# Nanobody substitutions against a STAS domain

The target is a STAS domain-containing protein from Actinomycetota, possibly one domain of a longer chain, and the binder is a nanobody. All structures and changes in binding described here are computed, and none has been checked by experiment.

Target sequence: MGMALVHVTRIGTQVVVRLTGELGDAASAELDRAFDEVRVLASSLVAVDLQDVELVEGAGLDFIARLHACWRVKLLNAPTGLRARLASTG

Starting nanobody: QVQLQESGGGLVQAGGSLRLSCAASAAIFSKYHFGWYRQAPGKERAAAAAALRSGSTIAADSVKGRFTISRDNAKNTVYLQMNSLKPEDTAVYYCAAFNLALDFPRYWGQGTQVTVSS

Folding the sequences together gives this model.
């Protein structure tokens, strides 16, 4: 089980969600708390910073999908190959 | 070639119900999450509900408890069941397909009008 951190901040007019580590089912509670924070802070656009993501699966994929369902989402700093995996596994 | 096609819109009295359908090509249906979006006159298009590939669903606060989204794998169709309709639900409703890598839904339907009279 890897460490997972989800940090939500507001920068200007956009909300930035920074995902770090292994975002799977073990991170469900942290992801749910982060989603609630985004819902309070966001209006139309959410940026997701993926620079330090090691793995996204299960609850992590669901979290990103829930963001897409509610807001326009921009992915930032995706490690090599992750963007392609998100397009295919989503 | 039409990739998403909405149907089921119309005029309904407040308190009534409608079911919207979104028929998708087989190629799109299995690979994408689906959302229903709506655009009222003079307003920006906004998310109403989504059905994720995982089976999870989500609804905007304004429609939670009244709208239910579902997927029918046999028909490659996504449905939006709209109950307890209010005049403020009047809008053009769009079906859209999205994946997690793109900033904006990849495919959009043409839209279907829902008008709720008081």

Numbering runs sequentially along each chain and follows no antibody scheme. The nanobody sits mainly against two helical stretches of the target, Leu61 to Cys70 and Arg83 to Thr89. In the binder's CDR3, Leu100 lies between them, while Ala101 packs against the second. In CDR2, Leu52 rests on target Ala65, and Ser54 and Ser56 hydrogen-bond to target Asp62.

Each candidate carries substitutions in the binder and is compared with the template, the best design so far.

## Candidate 1

L52Y+L100T+A101D greatly reduces predicted binding. The candidate has no reliable pose, so only the old contacts offer clues. Binder Leu100 touches target Leu61, Ile64, Ala65, His68, Leu86 and Gly90, a largely nonpolar patch that a shorter threonine may fill poorly. Asp101 also brings charge near target Leu86, and Tyr52 adds bulk over target Ala65.

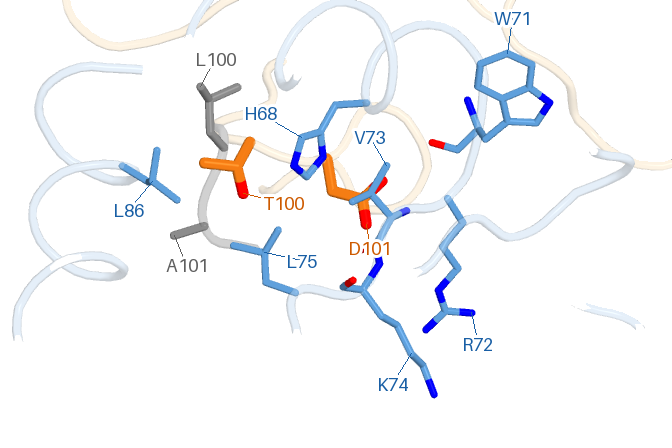
L100T and A101D laid onto the earlier pose near target His68, Val73 and Leu86, with old side chains gray, new ones orange and target residues blue. In every panel, a dashed line is a polar contact in that particular model; some don't hold up in repeat predictions, and the text doesn't count them.

## Candidate 2

S56R+L100S gives a better predicted binder. Binder Arg56 replaces a hydrogen bond to target Asp62 with a salt bridge, though it lies near the like-charged target Arg66. Binder Ser100 gives up some packing but hydrogen-bonds to the backbone of target Ala65 and Gly90. These polar contacts may offset the lost packing, but neither substitution is isolated. The candidate becomes the template.

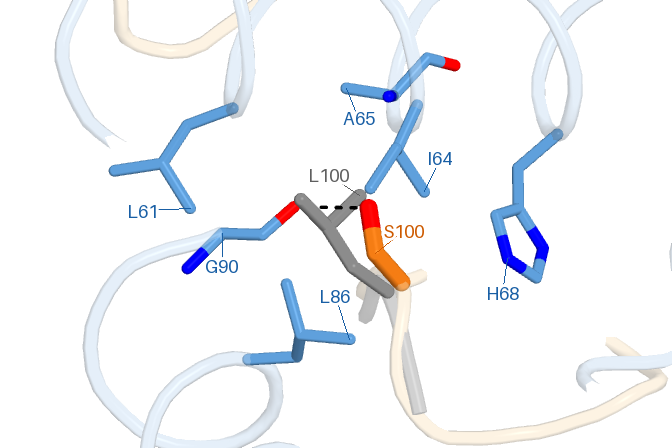
L100S among target Leu61, Ile64, Ala65, His68, Leu86 and Gly90.

## Candidate 3

With L52F+R56S+I58Y, predicted affinity increases. Binder Phe52 extends leucine's contacts with target Ala65 and Arg66 to Ala69. Binder Tyr58 reaches target Phe35 and Cys70 as well as Arg66, the only residue isoleucine touched. Ser56 returns to hydrogen-bonding with target Asp62, and framework Tyr37 gains contact with target Ala69. The two rings plausibly cover the helix face more fully. All three substitutions carry forward.

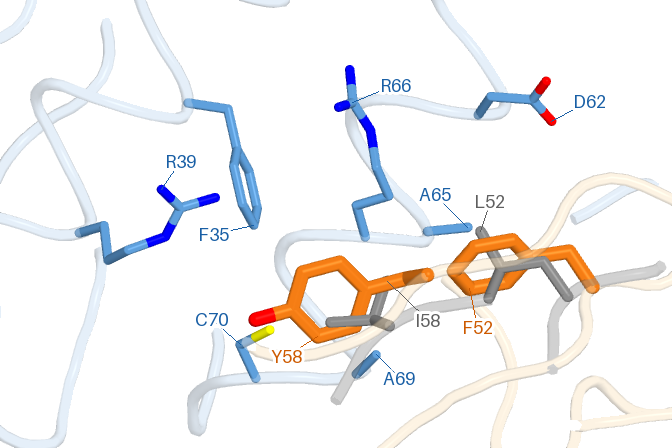
L52F and I58Y beside target Phe35, Ala65, Arg66, Ala69 and Cys70.

## Candidate 4

S56L+Y58H+N99I+S100T is a much poorer predicted binder, with no dependable pose. Binder Leu56 cannot make serine's hydrogen bond to target Asp62, and His58 offers target Phe35 a smaller, more polar ring. Ile99 and Thr100 also put branching next to the CDR3 backbone. Any of these could contribute.

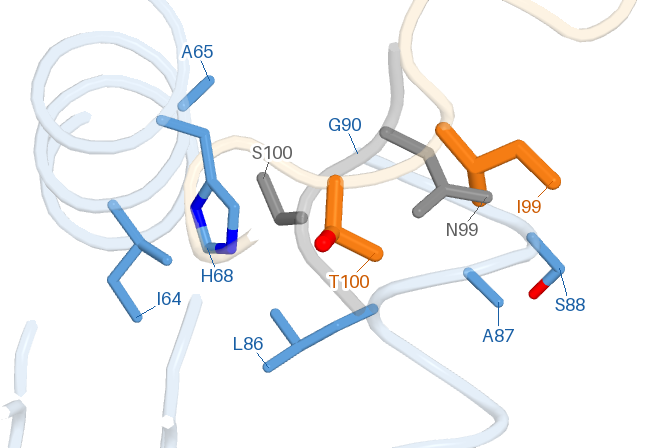
S100T and N99I laid onto the earlier pose near target His68, Leu86 and Ala87.

## Candidate 5

For H33F+Y58I+S100L+D103G, predicted binding is sharply reduced. The placement is uncertain, but the substitutions remove side chains behind several template contacts. Binder His33 hydrogen-bonds to the backbone of target Gly90, Tyr58 covers target Phe35, and Asp103 pairs with target Arg72. Phenylalanine and glycine cannot supply those polar links.

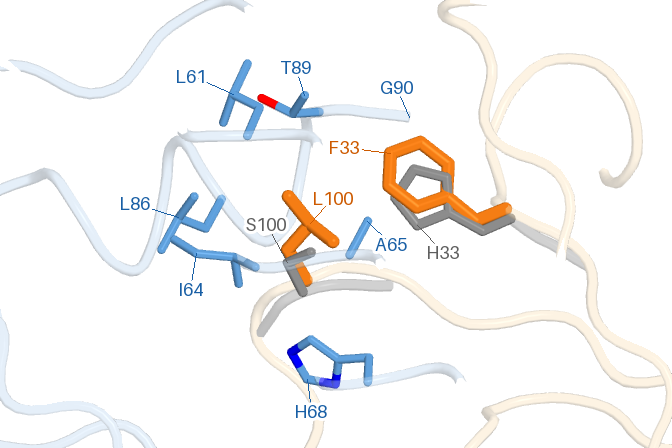
S100L and H33F near target Ala65, His68, Thr89 and Gly90.

## Candidate 6

Predicted affinity decreases steeply with N99D+S100L+R106K. Binder Asp99 touches target Ala87 as asparagine did, Leu100 packs between the helices, and position 106 makes no lasting contact before or after. Binder Tyr37 loses target Ala69, and His33 loses target Ala65. A charge beside nonpolar Ala87 may be costly, though the contacts do not clearly explain so large a drop.

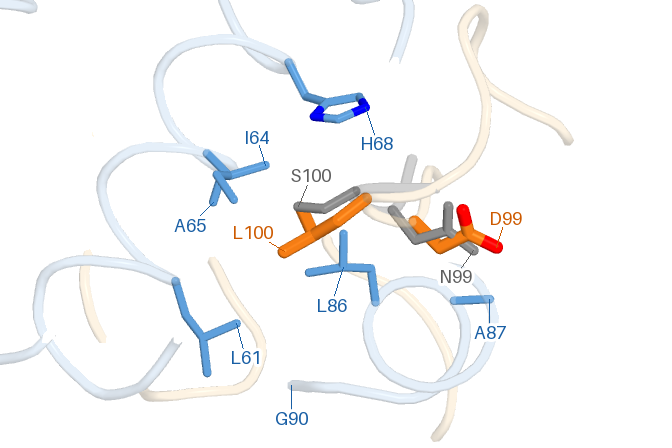
S100L and N99D near target Ile64, His68, Leu86 and Ala87.

## Candidate 7

F52R+S56Y+D103L reduces predicted binding substantially. No trustworthy pose emerges. Binder Arg52 would place a positive charge where phenylalanine lies against target Arg66, and Tyr56 may crowd target Asp62. Leu103 cannot keep the salt bridge to target Arg72.

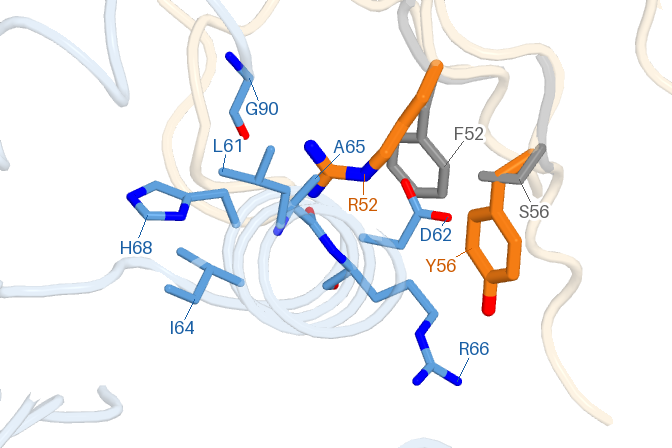
F52R and S56Y laid onto the earlier pose near target Asp62, Ala65 and Arg66.

## Candidate 8

S54G+Y58A+N99A+D103Q makes a far poorer predicted binder, whose position is unresolved. Together the substitutions remove a hydroxyl that bonds to target Asp62, the ring over target Phe35 and Cys70, an amide beside target Ala87 and the charge facing target Arg72. The losses may well add up.

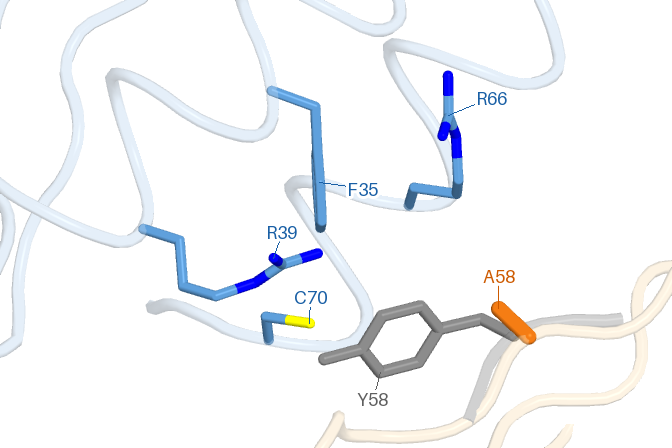
Y58A laid onto the earlier pose near target Phe35, Arg66 and Cys70.

## Candidate 9

With F52Y+S100I, predicted affinity decreases markedly. There is no reliable pose to inspect. Binder Tyr52 adds a hydroxyl that may lack a partner against target Ala65 and Ala69. Ile100 loses serine's hydrogen bond to target Gly90 and, like threonine, branches close to the backbone, which may fit badly beside target His68.

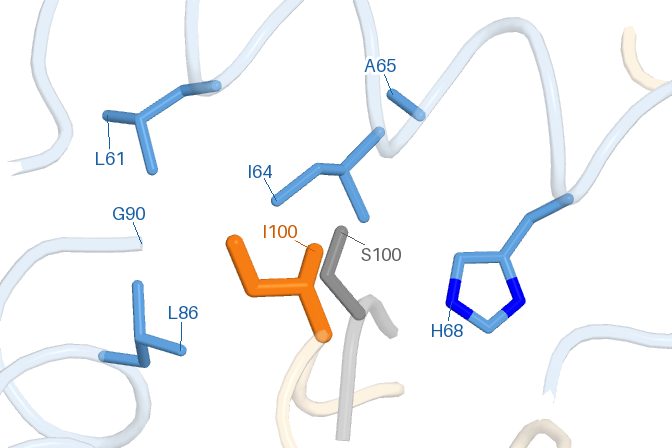
S100I among target Ile64, Ala65, His68, Leu86 and Gly90.

## Candidate 10

K31Q+F52H+R53H+S54G leaves predicted binding greatly reduced and the pose uncertain. Binder Lys31 only grazes target Ala87, so CDR2 is the likelier source. There His52 is more polar than phenylalanine, His53 may not reach the backbone of target Ser88 as arginine does, and Gly54 has no hydroxyl for target Asp62.

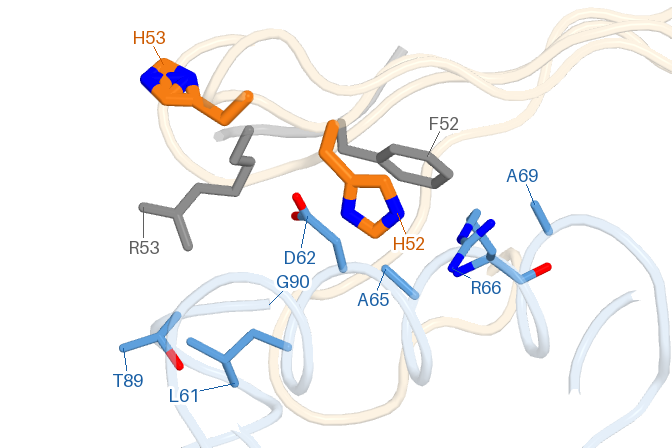
F52H and R53H laid onto the earlier pose near target Ala65, Ala69 and Thr89.

## Candidate 11

F52L+N99D+S100L is a considerably poorer predicted binder. Binder Leu52 keeps only target Ala65 of phenylalanine's three partners, and Tyr37 again loses target Ala69. Binder Leu100 packs but lacks the backbone hydrogen bond to target His68, while Asp99 stays on target Ala87. The pair N99D+S100L also appears in candidate 6, suggesting a shared cause.

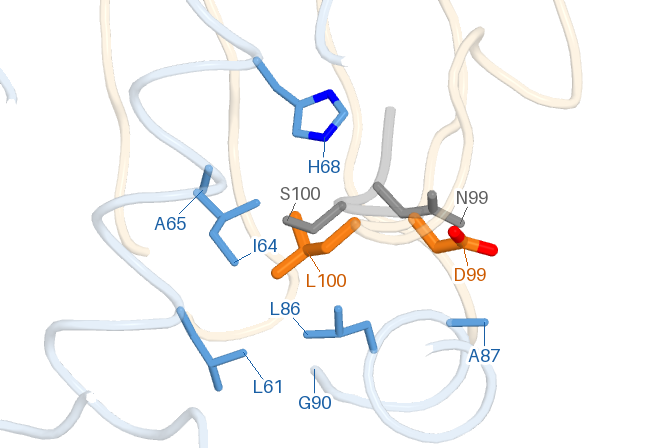
S100L and N99D beside target Ile64, Ala65, Leu86 and Ala87.

## Candidate 12

S54D+S100H+L102D brings a large decrease in predicted affinity, with no credible pose. Binder Asp54 would face target Asp62, turning a hydrogen bond into likely repulsion. His100 may be awkward between the helices, and Asp102 adds charge where the binder's backbone bonds to target His68.

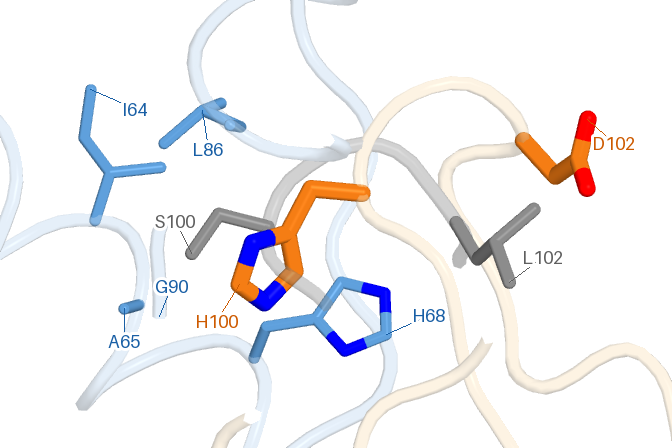
S100H and L102D near target Ala65, His68 and Leu86.

## Candidate 13

With K31R+S100L, predicted binding is essentially unchanged. Binder Arg31 makes no persistent contact. Leu100 trades serine's hydrogen bond to target Gly90 for packing on target Ile64 and Ala65 and a backbone bond to target Leu86, apparently an even exchange. Leucine's tolerance here casts suspicion on N99D in candidates 6 and 11. The template stays.

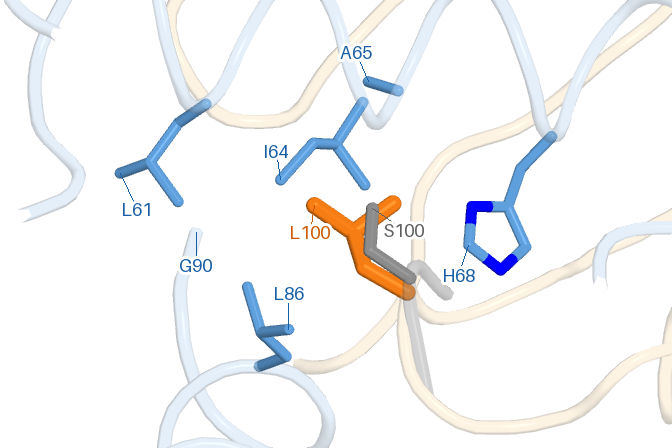
S100L among target Ile64, Ala65, His68 and Leu86.

## Candidate 14

K31R+S100L+P105G+R106K improves predicted binding. Binder Leu100 regains all six of its original partners, and Lys106 hydrogen-bonds to the backbone of target His68, which arginine did not. Arg31 and Gly105 make no stable contact. Only P105G+R106K separates this from candidate 13, so that pair appears responsible, perhaps because glycine lets CDR3 settle differently. All four substitutions enter the template.

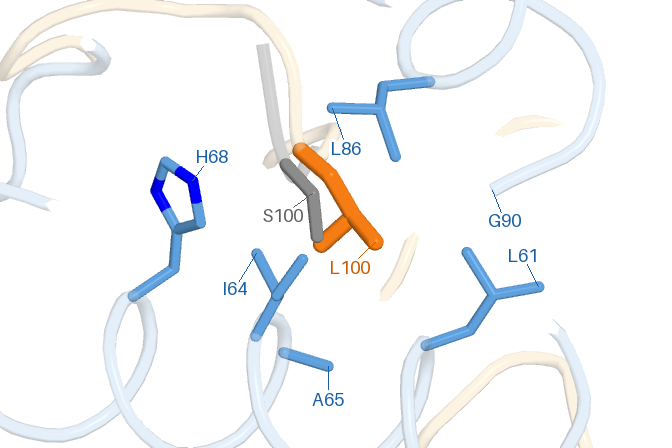
S100L surrounded by target Leu61, Ile64, Ala65, His68, Leu86 and Gly90.

## Candidate 15

Predicted binding is strongly reduced by Y58F+A101Y. Binder Phe58 keeps tyrosine's contacts with target Phe35 and Cys70. Tyr101, however, loses alanine's packing on target Leu86 and its backbone bond to target Arg83. Binder Leu100 and Phe104 also lose backbone bonds, suggesting that the large ring at 101 displaces CDR3.

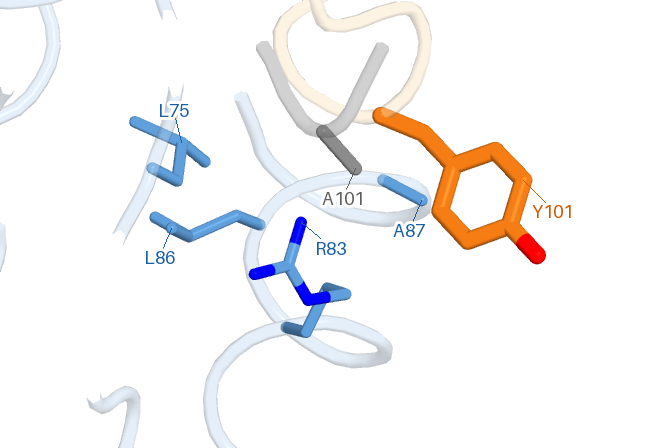
A101Y near target Leu75, Arg83, Leu86 and Ala87.

## Candidate 16

L102E+D103G yields a much poorer predicted binder. In this template, binder Asp103 packs on target Lys74, bonds to the Leu75 backbone and forms a salt bridge with Arg83. Gly103 makes only a backbone bond to target Val73. Glu102 gains a backbone bond to target His68, but Ala101 loses its bond to target Arg83. Weaker anchoring at Arg83 is a plausible cause.

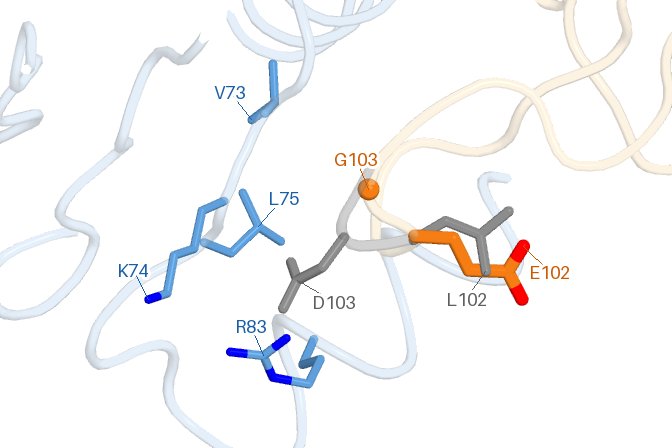
D103G and L102E near target Val73, Lys74, Leu75 and Arg83.

## Candidate 17

With R53T+S56N+D103Q, predicted affinity decreases sharply. Binder Thr53 loses arginine's hydrogen bonds to the backbone of target Ser88 and Thr89, while Asn56 keeps the bond to target Asp62. Neutral Gln103 merely brushes target Val73, and Ala101 again parts from target Arg83. Positions 53 and 103 are the likelier culprits.

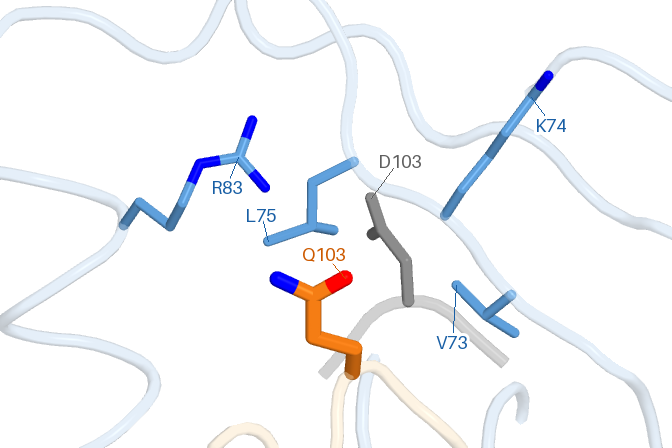
D103Q near target Val73, Lys74, Leu75 and Arg83.

## Candidate 18

F52W+A101M+F104D greatly reduces predicted binding and gives no settled pose. Binder Trp52 and Met101 may overfill their sites on the two helices. Asp104 removes a ring that packs on target Leu45, Arg72, Val73 and Lys74, putting charge against these strand residues.

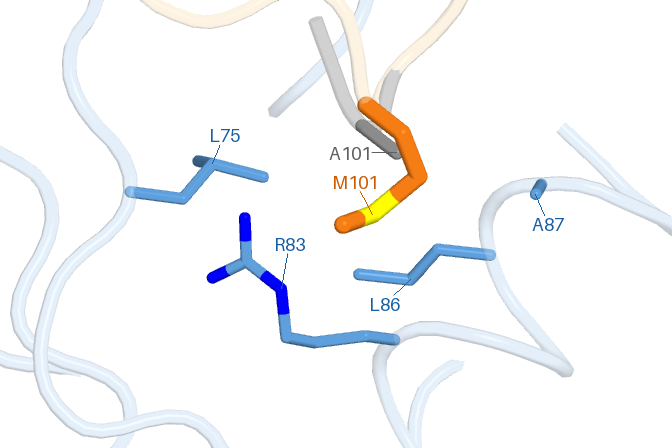
A101M near target Leu75, Arg83, Leu86 and Ala87.

## The resulting design

Candidate 14 is the best overall, a far better predicted binder than the start, with a confidently modelled interface. Its net substitutions are K31R+L52F+I58Y+P105G+R106K, since positions 56 and 100 have returned to their starting residues.

Final nanobody: QVQLQESGGGLVQAGGSLRLSCAASAAIFSRYHFGWYRQAPGKERAAAAAAFRSGSTYAADSVKGRFTISRDNAKNTVYLQMNSLKPEDTAVYYCAAFNLALDFGKYWGQGTQVTVSS

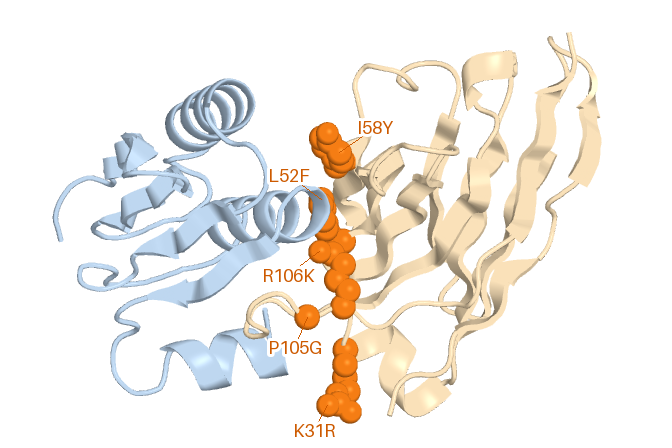
The final complex, with the target pale blue, the binder pale orange and side chains that differ from the start as orange spheres.

## What this target wants

The predictions favor aromatic cover on the target helix carrying Ala65 and Ala69. Binder Phe52 lies on those residues, with Tyr58 reaching target Phe35 and Cys70. Around them, binder Ser54 and Ser56 hydrogen-bond to target Asp62, and His33 and Arg53 engage the target backbone from Ser88 to Gly90.

In CDR3, the predictions favor leucine or serine at 100 between the helices and a small alanine at 101. Binder Asp103 pairs with target Arg83, Phe104 covers the strands, and Gly105 with Lys106 is favored as a pair.

The predictions argue against threonine or isoleucine at binder position 100, bulk at 101, aspartate at 54, 99 or 104, and loss of the charge at 103. They also disfavor replacing Phe52 with a polar or larger side chain. Each of these was tried alongside other substitutions, so the individual warnings remain inferences.